Reading an Antibody Interface on a Lokiarchaeal DUF3303 Protein

The target is a DUF3303 domain-containing protein from Candidatus Lokiarchaeota, an archaeon; DUF marks a domain of unknown function. The binder is an antibody Fv, a heavy and a light variable domain.

Target sequence: MVKIMMVAKFPPHKLNELIKNYMSTDKPAYPDFLKKVEHWAAQVIDDKHKTYAVYECPDDKVLESMAALSKRFIYYASVEGYTFKMELLTEADAAIKYMLEK
Starting antibody, heavy then light chain: VH: EVQLVQSGAEVKKPGESLKISCQAFGYTSFYYRMEWIRQMPGQGLEWIGLIQPVTSYINYNENFKGQATLSADKSSSTAYLQWSSLKASDTAMYFCARYEVGDGSDEIFVYWGQGTMVTVSS VL: DVVMTQTPLSLPVTPGEPASISCTSGQSVLSSNGVSFLHWYLQKPGQSPKLLIYKTSNRSSGVPDRFSGSGSGTDFTLKISRVEAEDVGVYFCSQETFDSSTFGQGTKLEIK

Backbone model:
Amino acid sequence: MVKIMMVAKFPPHKLNELIKNYMSTDKPAYPDFLKKVEHWAAQVIDDKHKTYAVYECPDDKVLESMAALSKRFIYYASVEGYTFKMELLTEADAAIKYMLEK
Amino acid sequence: EVQLVQSGAEVKKPGESLKISCQAFGYTSFYYRMEWIRQMPGQGLEWIGLIQPVTSYINYNENFKGQATLSADKSSSTAYLQWSSLKASDTAMYFCARYEVGDGSDEIFVYWGQGTMVTVSS
Amino acid sequence: DVVMTQTPLSLPVTPGEPASISCTSGQSVLSSNGVSFLHWYLQKPGQSPKLLIYKTSNRSSGVPDRFSGSGSGTDFTLKISRVEAEDVGVYFCSQETFDSSTFGQGTKLEIK
């Protein structure tokens, strides 16, 4: 399983508009193999709300998952001042082990 | 896990107004709307309208515009349906429903109140 | 706006036999994201409606797997593989949009 982190920021006064998009039947759907496993918020960093969402998908679905997440978060980014970034995550011990190999 | 509790049954005369409440209990989401539906005796479900309390968005069934008024008090997690100038044909069970949208799996949760029976008779 | 037509309106069934309920919309039930927001509710005698199936084919939590939903476009079906006595009640299909809900007339399922 692979983890993908979505980090989003938006102006505090845009919260109601963003909630409308979350409630919309027009938002792009998640594919069945993509699941949000963590969702966290940090209130007011640099005059913006910030959220972290961690998704999990099968190893052979990473590109498809990244495309689906991009489509969904671009829909949210129709809210002025909403920005996001995507980070592919590797389990730390596995990453360190790989870096130490010849 | 969410429970909706509606105000008690009411007996009204034609021309009187109605205000019924629907209060949510339990852990609730910010991503929700409250819908109102009525069911005349022995008949199906009629959608009255919805309110999204966080965004203050409201939409009504065209057939009930001018009669139904929806409002909400976020601090008490309570939604209200007001109905002006009742007629005998407004005798029905009135339900509230809370529609919650999950973001994680796109799952939908719908919770219904127990209903409020409103009888309008002369 | 959109008319939802259910057939049959009355459905007497022998326990253990299958049942099928049709819901037809005058217009496509497809949202712009390719998902049909077509739901099924069961209202048991003396109770409020409860969600059985959401978005055409997804069973709500606690709903037995003998209930299944299918369909696309304008035509949708709820199936019960083997009817049990506890399944008695009125079944409603419903279309959701971002700002409205529309209900079918209901199908009363009864035990023969």

The site combines helix residues Asn16, Ile19, Lys20, Tyr22, Met23 and Arg72, the loop from Ser24 to Tyr30, and the strand from Lys36 to His39. It offers a greasy patch, several positive charges and a polar loop. Prefixes H: and L: mark antibody residues, numbered sequentially along each chain; residues without a prefix belong to the target. Every structure and every outcome here is computed by a prediction model, not measured, so real binding remains unknown. Each mutant is compared with the baseline, the best design so far.

1. Q: L:Phe37, in CDR-L1, packs against Thr25. What follows from serine in place of L:Phe37?
A: The modelled interface deteriorates, and the baseline stands. The model no longer places the serine with confidence, so no new contacts can be read. As this is the only edit, the loss probably reflects the missing aromatic bulk beside Thr25.

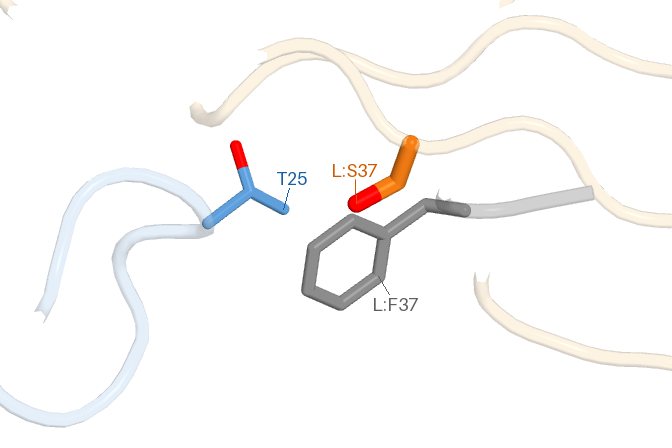
Close-up of serine in place of L:Phe37 near Thr25, with the old side chain gray, the new one orange and the target's residue blue. Only one of the repeated predictions is pictured each time, with dashes for its possible hydrogen bonds; only those that persist from model to model count as bonds in the text.

2. Q: Now three edits arrive together: tyrosine in place of H:Phe30, serine in place of H:Asp103, and valine in place of L:Ser32. H:Phe30 has no steady contact, H:Asp103 forms a salt bridge with Lys36, and L:Ser32 hydrogen-bonds to Asp26. How does the mutant fare?
A: Predicted binding is far weaker, and the baseline is kept. The pose is too uncertain to show new contacts. Serine cannot supply aspartate's charge, nor valine serine's hydrogen bond, which may explain the drop, though the edits cannot be separated.

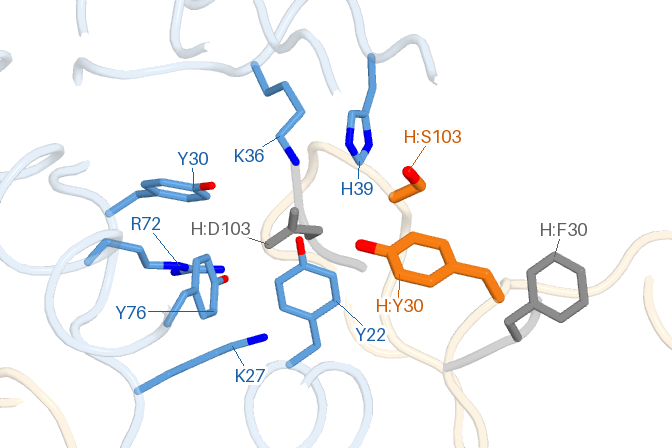
Tyrosine in place of H:Phe30 and serine in place of H:Asp103, laid onto the earlier pose near Lys36, His39 and Arg72.

3. Q: H:Tyr32 only grazes Met23, H:Val101 packs on Met23, and L:Phe37 packs on Thr25. What happens with glutamate in place of H:Tyr32, isoleucine in place of H:Val101, and tryptophan in place of L:Phe37?
A: The modelled interface holds level, so none of the edits is carried forward. H:Ile101 reaches Tyr22 as well as Met23, and L:Trp37 keeps its packing while hydrogen-bonding to the backbone of Thr25. H:Glu32 still only grazes Met23. Both larger side chains stay apolar or aromatic, so they plausibly suit their places, yet the contacts do not explain why the mutant gains nothing.

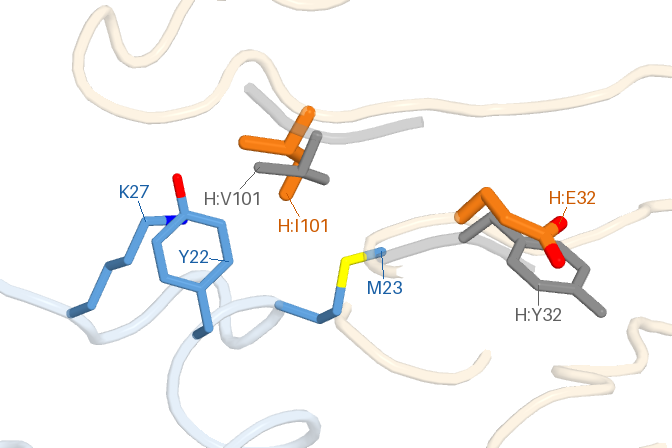
Glutamate in place of H:Tyr32 and isoleucine in place of H:Val101, near Tyr22, Met23 and Lys27.

4. Q: What if valine takes the place of H:Tyr32, with its light touch on Met23, and aspartate that of H:Gly102, which has no steady contact?
A: Predicted binding is essentially unchanged, and the baseline remains. H:Val32 still grazes Met23 and H:Asp102 touches nothing steadily. Elsewhere, H:Asp106 gains a salt bridge with Lys27 but loses its packing on Tyr30, and H:Val101 loses Met23 while the backbone of H:Asp103 bonds to Arg72. Gains and losses may simply offset each other.

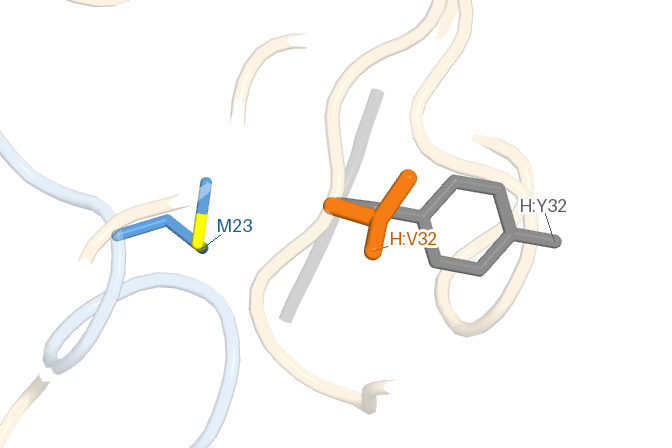
Close-up of valine in place of H:Tyr32, near Met23.

5. Q: Consider leucine in place of H:Gln52, which makes no steady contact, and tryptophan in place of H:Tyr99, which brushes Met23. Does more greasy surface help?
A: There is no real shift in the modelled interface, and the baseline stays. H:Leu52 remains without a steady partner and H:Trp99 still merely brushes Met23. Added apolar surface probably counts for little where it finds no firm contact.

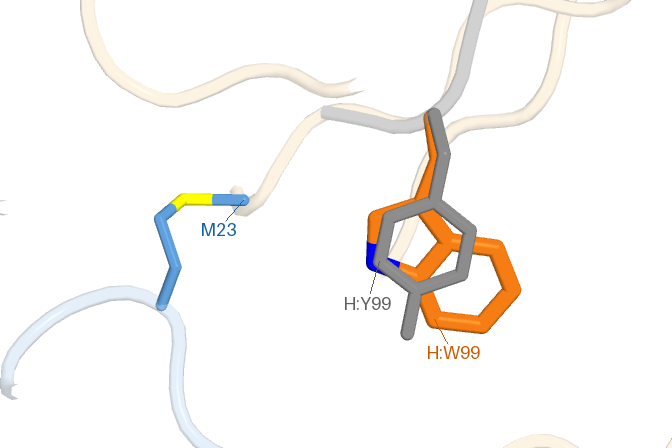
Close-up of tryptophan in place of H:Tyr99, near Met23.

6. Q: H:Gly102, in CDR-H3, has no steady contact. Does histidine in place of H:Gly102 find one?
A: It does not, and predicted binding stays about the same, leaving the baseline in place. A side chain that meets no target residue has little obvious way to matter.

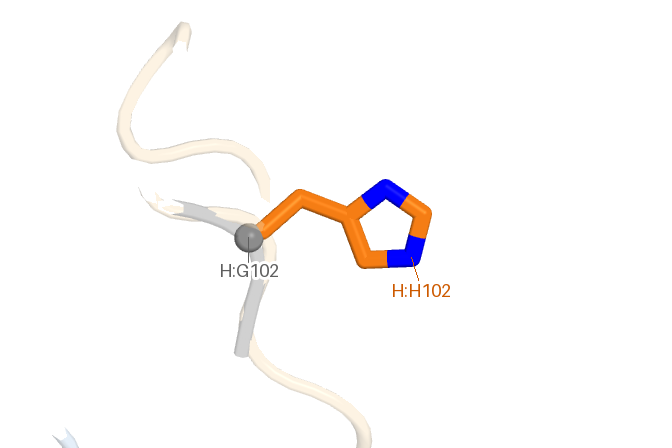
Close-up of histidine in place of H:Gly102, with no target residue close enough to be drawn.

7. Q: H:Asp106 bridges to Arg72, packs on Tyr30 and hydrogen-bonds to that residue's backbone. What follows from tyrosine in its place, together with glutamate in place of the contact-free H:Gly102?
A: The modelled interface comes out about equal, and the baseline is retained. H:Tyr106 gives up all those contacts and packs on Asp32 instead, while the backbone of H:Glu102 bonds to Lys27. H:Gln52 now packs on Met23, H:Val54 on Ile19 and L:Asn33 on Pro28. These new contacts may compensate for the lost charge pair.

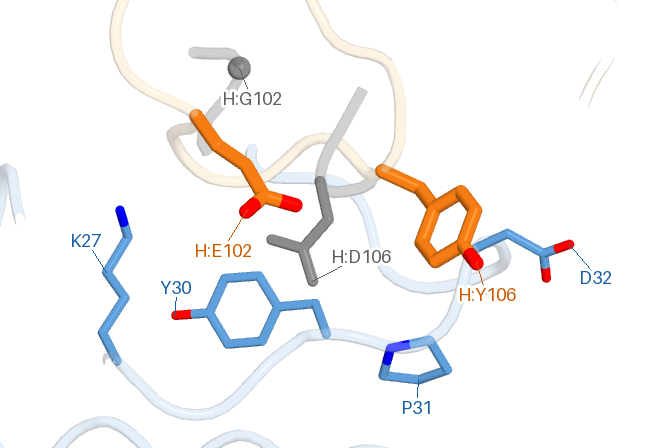
Tyrosine in place of H:Asp106 and glutamate in place of H:Gly102, with the old binder laid onto the new pose near Lys27, Tyr30, Pro31 and Asp32.

8. Q: In CDR-L1, L:Ser31 lightly touches Thr25 and Asp26, and L:Phe37 packs on Thr25. What do leucine in place of L:Ser31 and tyrosine in place of L:Phe37 do together?
A: Predicted binding is weaker, so the baseline holds. Neither new side chain is placed reliably. Leucine offers no polar group to Asp26, a possible cause, but the pair cannot be untangled.

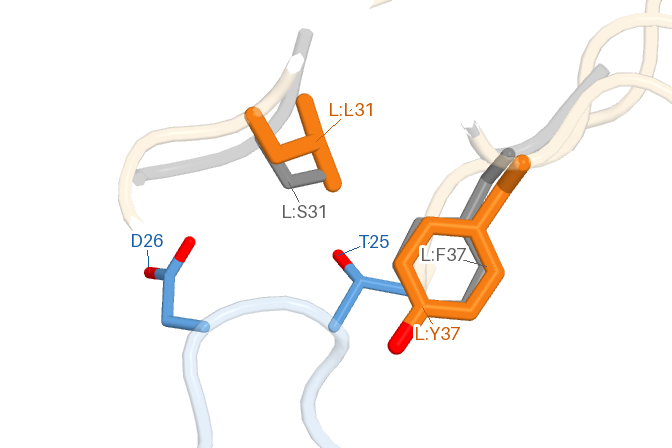
Close-up of leucine in place of L:Ser31 and tyrosine in place of L:Phe37, near Thr25 and Asp26.

9. Q: H:Val101 packs on Met23, and L:Ser31 grazes Thr25 and Asp26. What is the effect of aspartate in place of H:Val101 with asparagine in place of L:Ser31?
A: The modelled interface deteriorates greatly, and the baseline is untouched. The pose is lost to confident reading. A negative charge is a poor match for greasy Met23, which may be the heart of it, though asparagine's share is unknown.

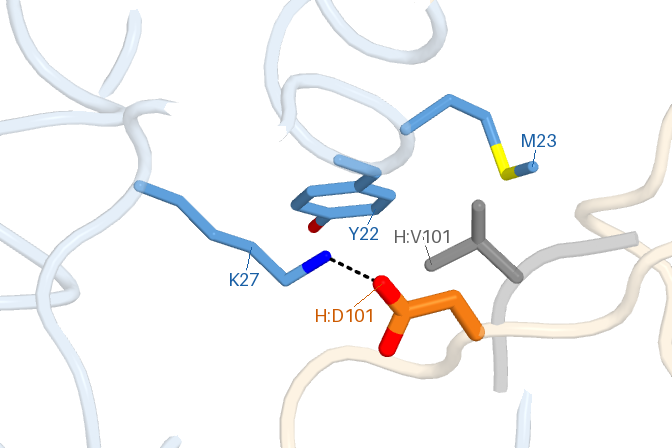
Close-up of aspartate in place of H:Val101, near Tyr22, Met23 and Lys27.

10. Q: H:Thr55, in CDR-H2, packs on Asn16. What does isoleucine in place of H:Thr55 change?
A: Predicted binding is stronger, and this mutant becomes the new baseline. H:Ile55 packs on Asn16, Ile19 and Lys20, and H:Val101 now also packs on Tyr22. With only one edit, the credit is clear: the larger apolar side chain likely covers more of the helix.

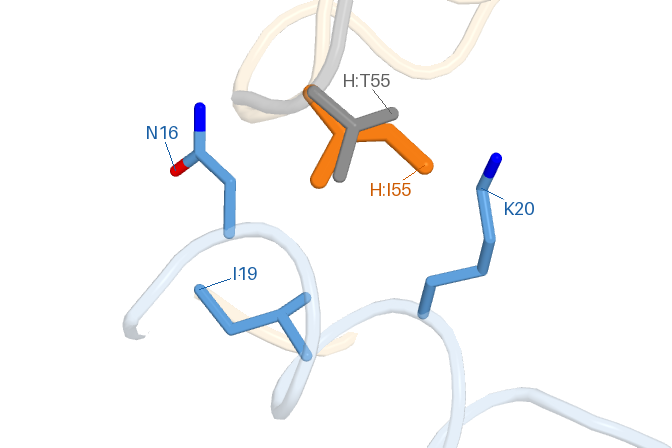
Close-up of isoleucine in place of H:Thr55, near Asn16, Ile19 and Lys20.

11. Q: In the baseline, H:Phe30 grazes Ile19; H:Asp103 bridges to Lys36 and hydrogen-bonds to Tyr22 and His39; L:Asn33 packs on Asp26 and Lys27 and hydrogen-bonds to the backbone of Thr25 and Lys27. What of arginine in place of H:Phe30, serine in place of H:Asp103, and leucine in place of L:Asn33?
A: The modelled interface is far poorer, and the baseline stays put. No new contacts can be trusted. Leucine cannot make asparagine's side-chain hydrogen bonds and serine has no charge for Lys36, so either loss may contribute.

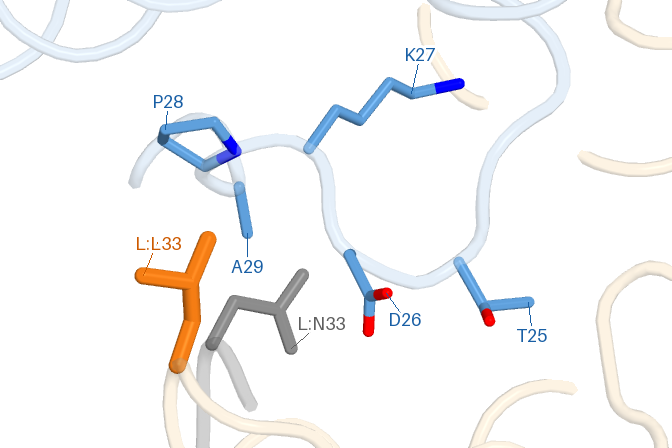
Leucine in place of L:Asn33, laid onto the earlier pose near Thr25, Asp26 and Lys27.

12. Q: H:Tyr31 packs on Ile19 and Tyr22, the backbone of H:Gly102 bonds to Tyr22, and H:Gly104 lies lightly against several residues, Lys36 among them. How do glutamate in place of H:Tyr31, isoleucine in place of H:Gly102, and asparagine in place of H:Gly104 perform together?
A: Predicted binding weakens, and the baseline survives. H:Glu31 packs on Tyr22 and Met23 but leaves Ile19, H:Ile102 has no steady contact, and H:Asn104 pairs backbone to backbone with Lys36. H:Asp103 gains a salt bridge with Arg72, while H:Val101 loses Tyr22. Swapping an aromatic ring for a charge beside greasy residues may hurt, but three edits blur the cause.

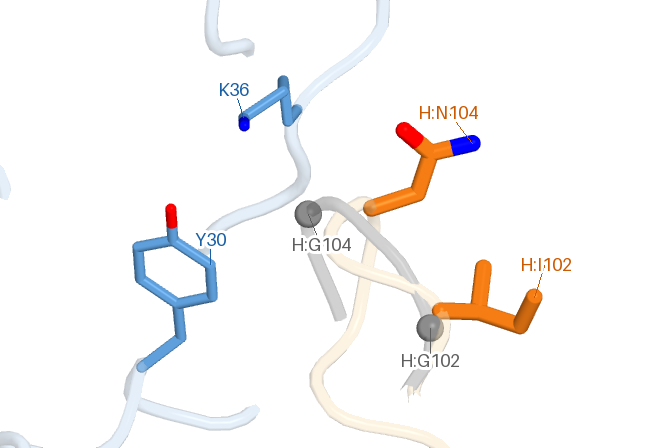
Close-up of asparagine in place of H:Gly104 and isoleucine in place of H:Gly102, near Tyr30 and Lys36.

13. Q: H:Arg33 brushes Met23, and L:Ser32 hydrogen-bonds to Asp26. What happens with proline in place of H:Arg33 and leucine in place of L:Ser32?
A: The modelled interface deteriorates sharply, and the baseline is kept. The model settles on no dependable pose. Leucine cannot replace serine's hydrogen bond to Asp26, a likely contributor, but proline's effect is not isolated.

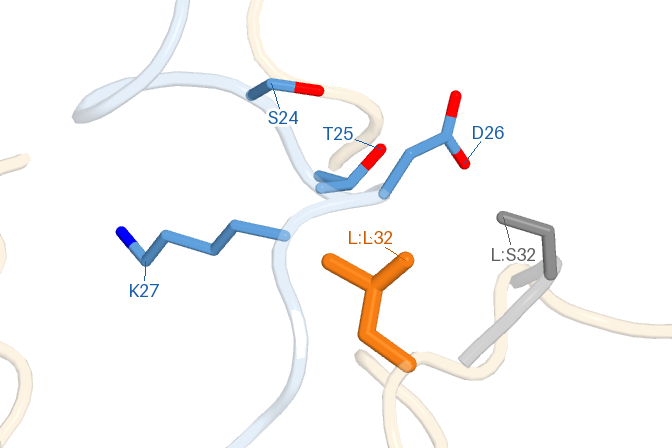
Leucine in place of L:Ser32, laid onto the earlier pose near Ser24, Thr25, Asp26 and Lys27.

14. Q: H:Gly104 lies lightly along the strand, and L:Phe37 packs on Thr25. What do phenylalanine in place of H:Gly104 and tyrosine in place of L:Phe37 bring?
A: The modelled interface improves, and both edits enter the new baseline. H:Phe104 packs on Lys36, Val37, Glu38 and His39, while L:Tyr37 keeps its packing and hydrogen-bonds to the backbone of Thr25. A large aromatic side chain where glycine has none probably helps, but the two edits share the credit.

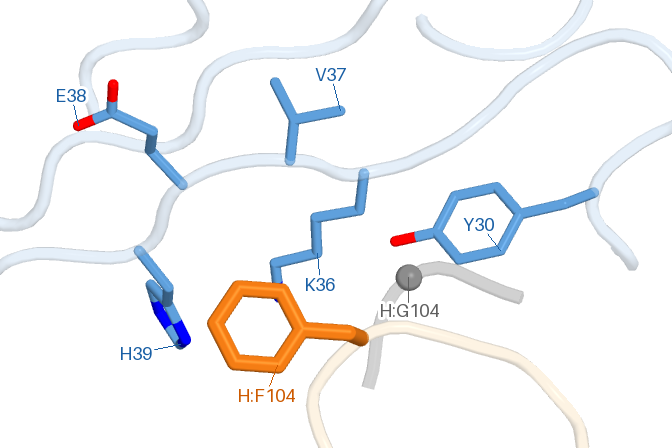
Close-up of phenylalanine in place of H:Gly104, near Lys36, Val37, Glu38 and His39.

15. Q: H:Met34 has no steady contact, H:Val101 packs on Met23, and L:Glu96 grazes Thr25. What follows from isoleucine in place of H:Met34, isoleucine in place of H:Val101, and tyrosine in place of L:Glu96?
A: Predicted binding is stronger again, and all three edits join the baseline. H:Ile101 packs on Tyr22 and Met23; L:Tyr96 packs on Thr25 and hydrogen-bonds to the backbone of Met23. H:Ile34 still has no steady contact. L:Asn33 adds packing on Thr25, though L:Ser31 loses hydrogen bonds there and to Asp26. The wider apolar and aromatic contact is a plausible reason, shared among the edits.

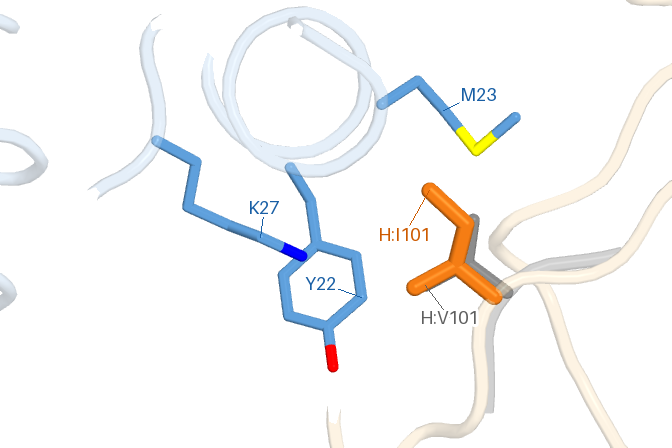
Close-up of isoleucine in place of H:Val101, near Tyr22, Met23 and Lys27.

16. Q: H:Phe104 covers Lys36 through His39, and L:Tyr37 packs on Thr25. What becomes of them with leucine in place of H:Phe104 and arginine in place of L:Tyr37?
A: Predicted binding is much weaker, and the baseline stands. H:Leu104 keeps only Lys36 and Glu38, while L:Arg37 still packs on Thr25. H:Ile101 loses Tyr22, and H:Asp106 loses its bridge to Lys27. Both edits remove an aromatic ring, which may matter, but their shares are unknown.

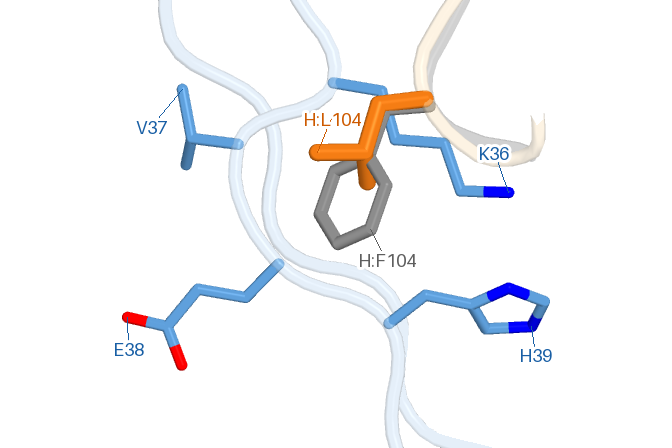
Close-up of leucine in place of H:Phe104, near Lys36, Val37, Glu38 and His39.

17. Q: H:Asp106 now bridges to both Lys27 and Arg72, packs on Tyr30 and hydrogen-bonds to its backbone. What does tryptophan in place of H:Asp106 do?
A: The modelled interface worsens greatly, and the baseline is unchanged. H:Trp106 keeps only the packing on Tyr30; H:Ile101 also loses Tyr22, and L:Tyr96 its hydrogen bond to Met23. Uncharged tryptophan cannot bridge to Lys27 or Arg72, a likely cost here, where the earlier tyrosine mutant had other new contacts.

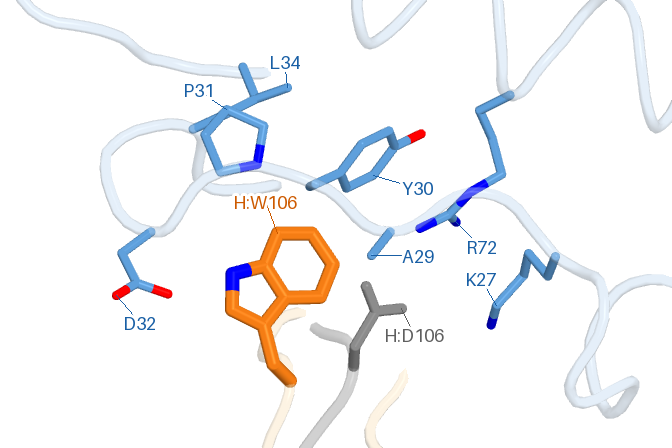
Close-up of tryptophan in place of H:Asp106, near Lys27, Tyr30 and Arg72.

The overall best is therefore the mutant from trial 15, whose predicted binding is far stronger than the starting antibody's.

Final antibody, heavy then light chain: VH: EVQLVQSGAEVKKPGESLKISCQAFGYTSFYYRIEWIRQMPGQGLEWIGLIQPVISYINYNENFKGQATLSADKSSSTAYLQWSSLKASDTAMYFCARYEIGDFSDEIFVYWGQGTMVTVSS VL: DVVMTQTPLSLPVTPGEPASISCTSGQSVLSSNGVSYLHWYLQKPGQSPKLLIYKTSNRSSGVPDRFSGSGSGTDFTLKISRVEAEDVGVYFCSQYTFDSSTFGQGTKLEIK

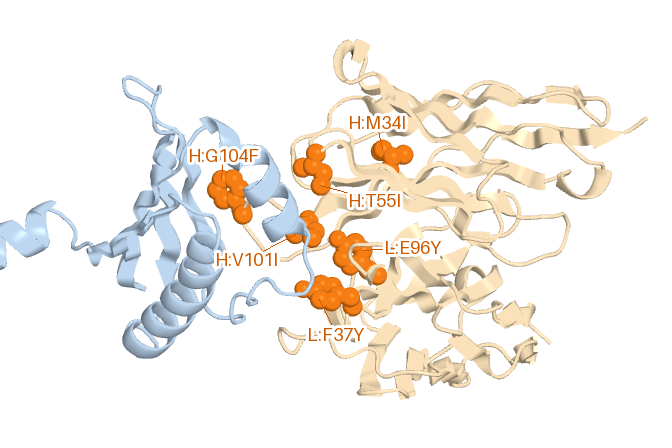
The whole final complex, with the target pale blue, the binder pale orange and the side chains that differ from the start as orange spheres.

What does this target want from a binder? Over the helix, the predictions favor apolar bulk: isoleucine at H:55 is the clearest gain, and isoleucine at H:101 fits Tyr22 and Met23, whereas the mutant with aspartate there fares badly. Tyrosine at H:31 looks worth keeping. Along the strand, phenylalanine at H:104 appears in a better mutant, and the mutants with asparagine or leucine there do worse, always in company. Near the positive charges, aspartate is favored at H:103 and H:106. The evidence at H:106 is direct for tryptophan, though tyrosine once broke even; at H:103, serine was tried only alongside other edits.

Around the polar loop, the predictions favor small hydrogen-bonding side chains, serine at L:32 and asparagine at L:33, over greasy replacements. An aromatic residue suits L:37, where serine alone is worse, and tyrosine at L:96 comes with a gain. Changes at H:102 mostly do little, so effort is better spent where side chains meet the target. What to avoid, on these predictions, is a charge against the greasy patch, a greasy side chain where the loop offers hydrogen bonds, and the loss of acidic partners for Lys27, Lys36 and Arg72.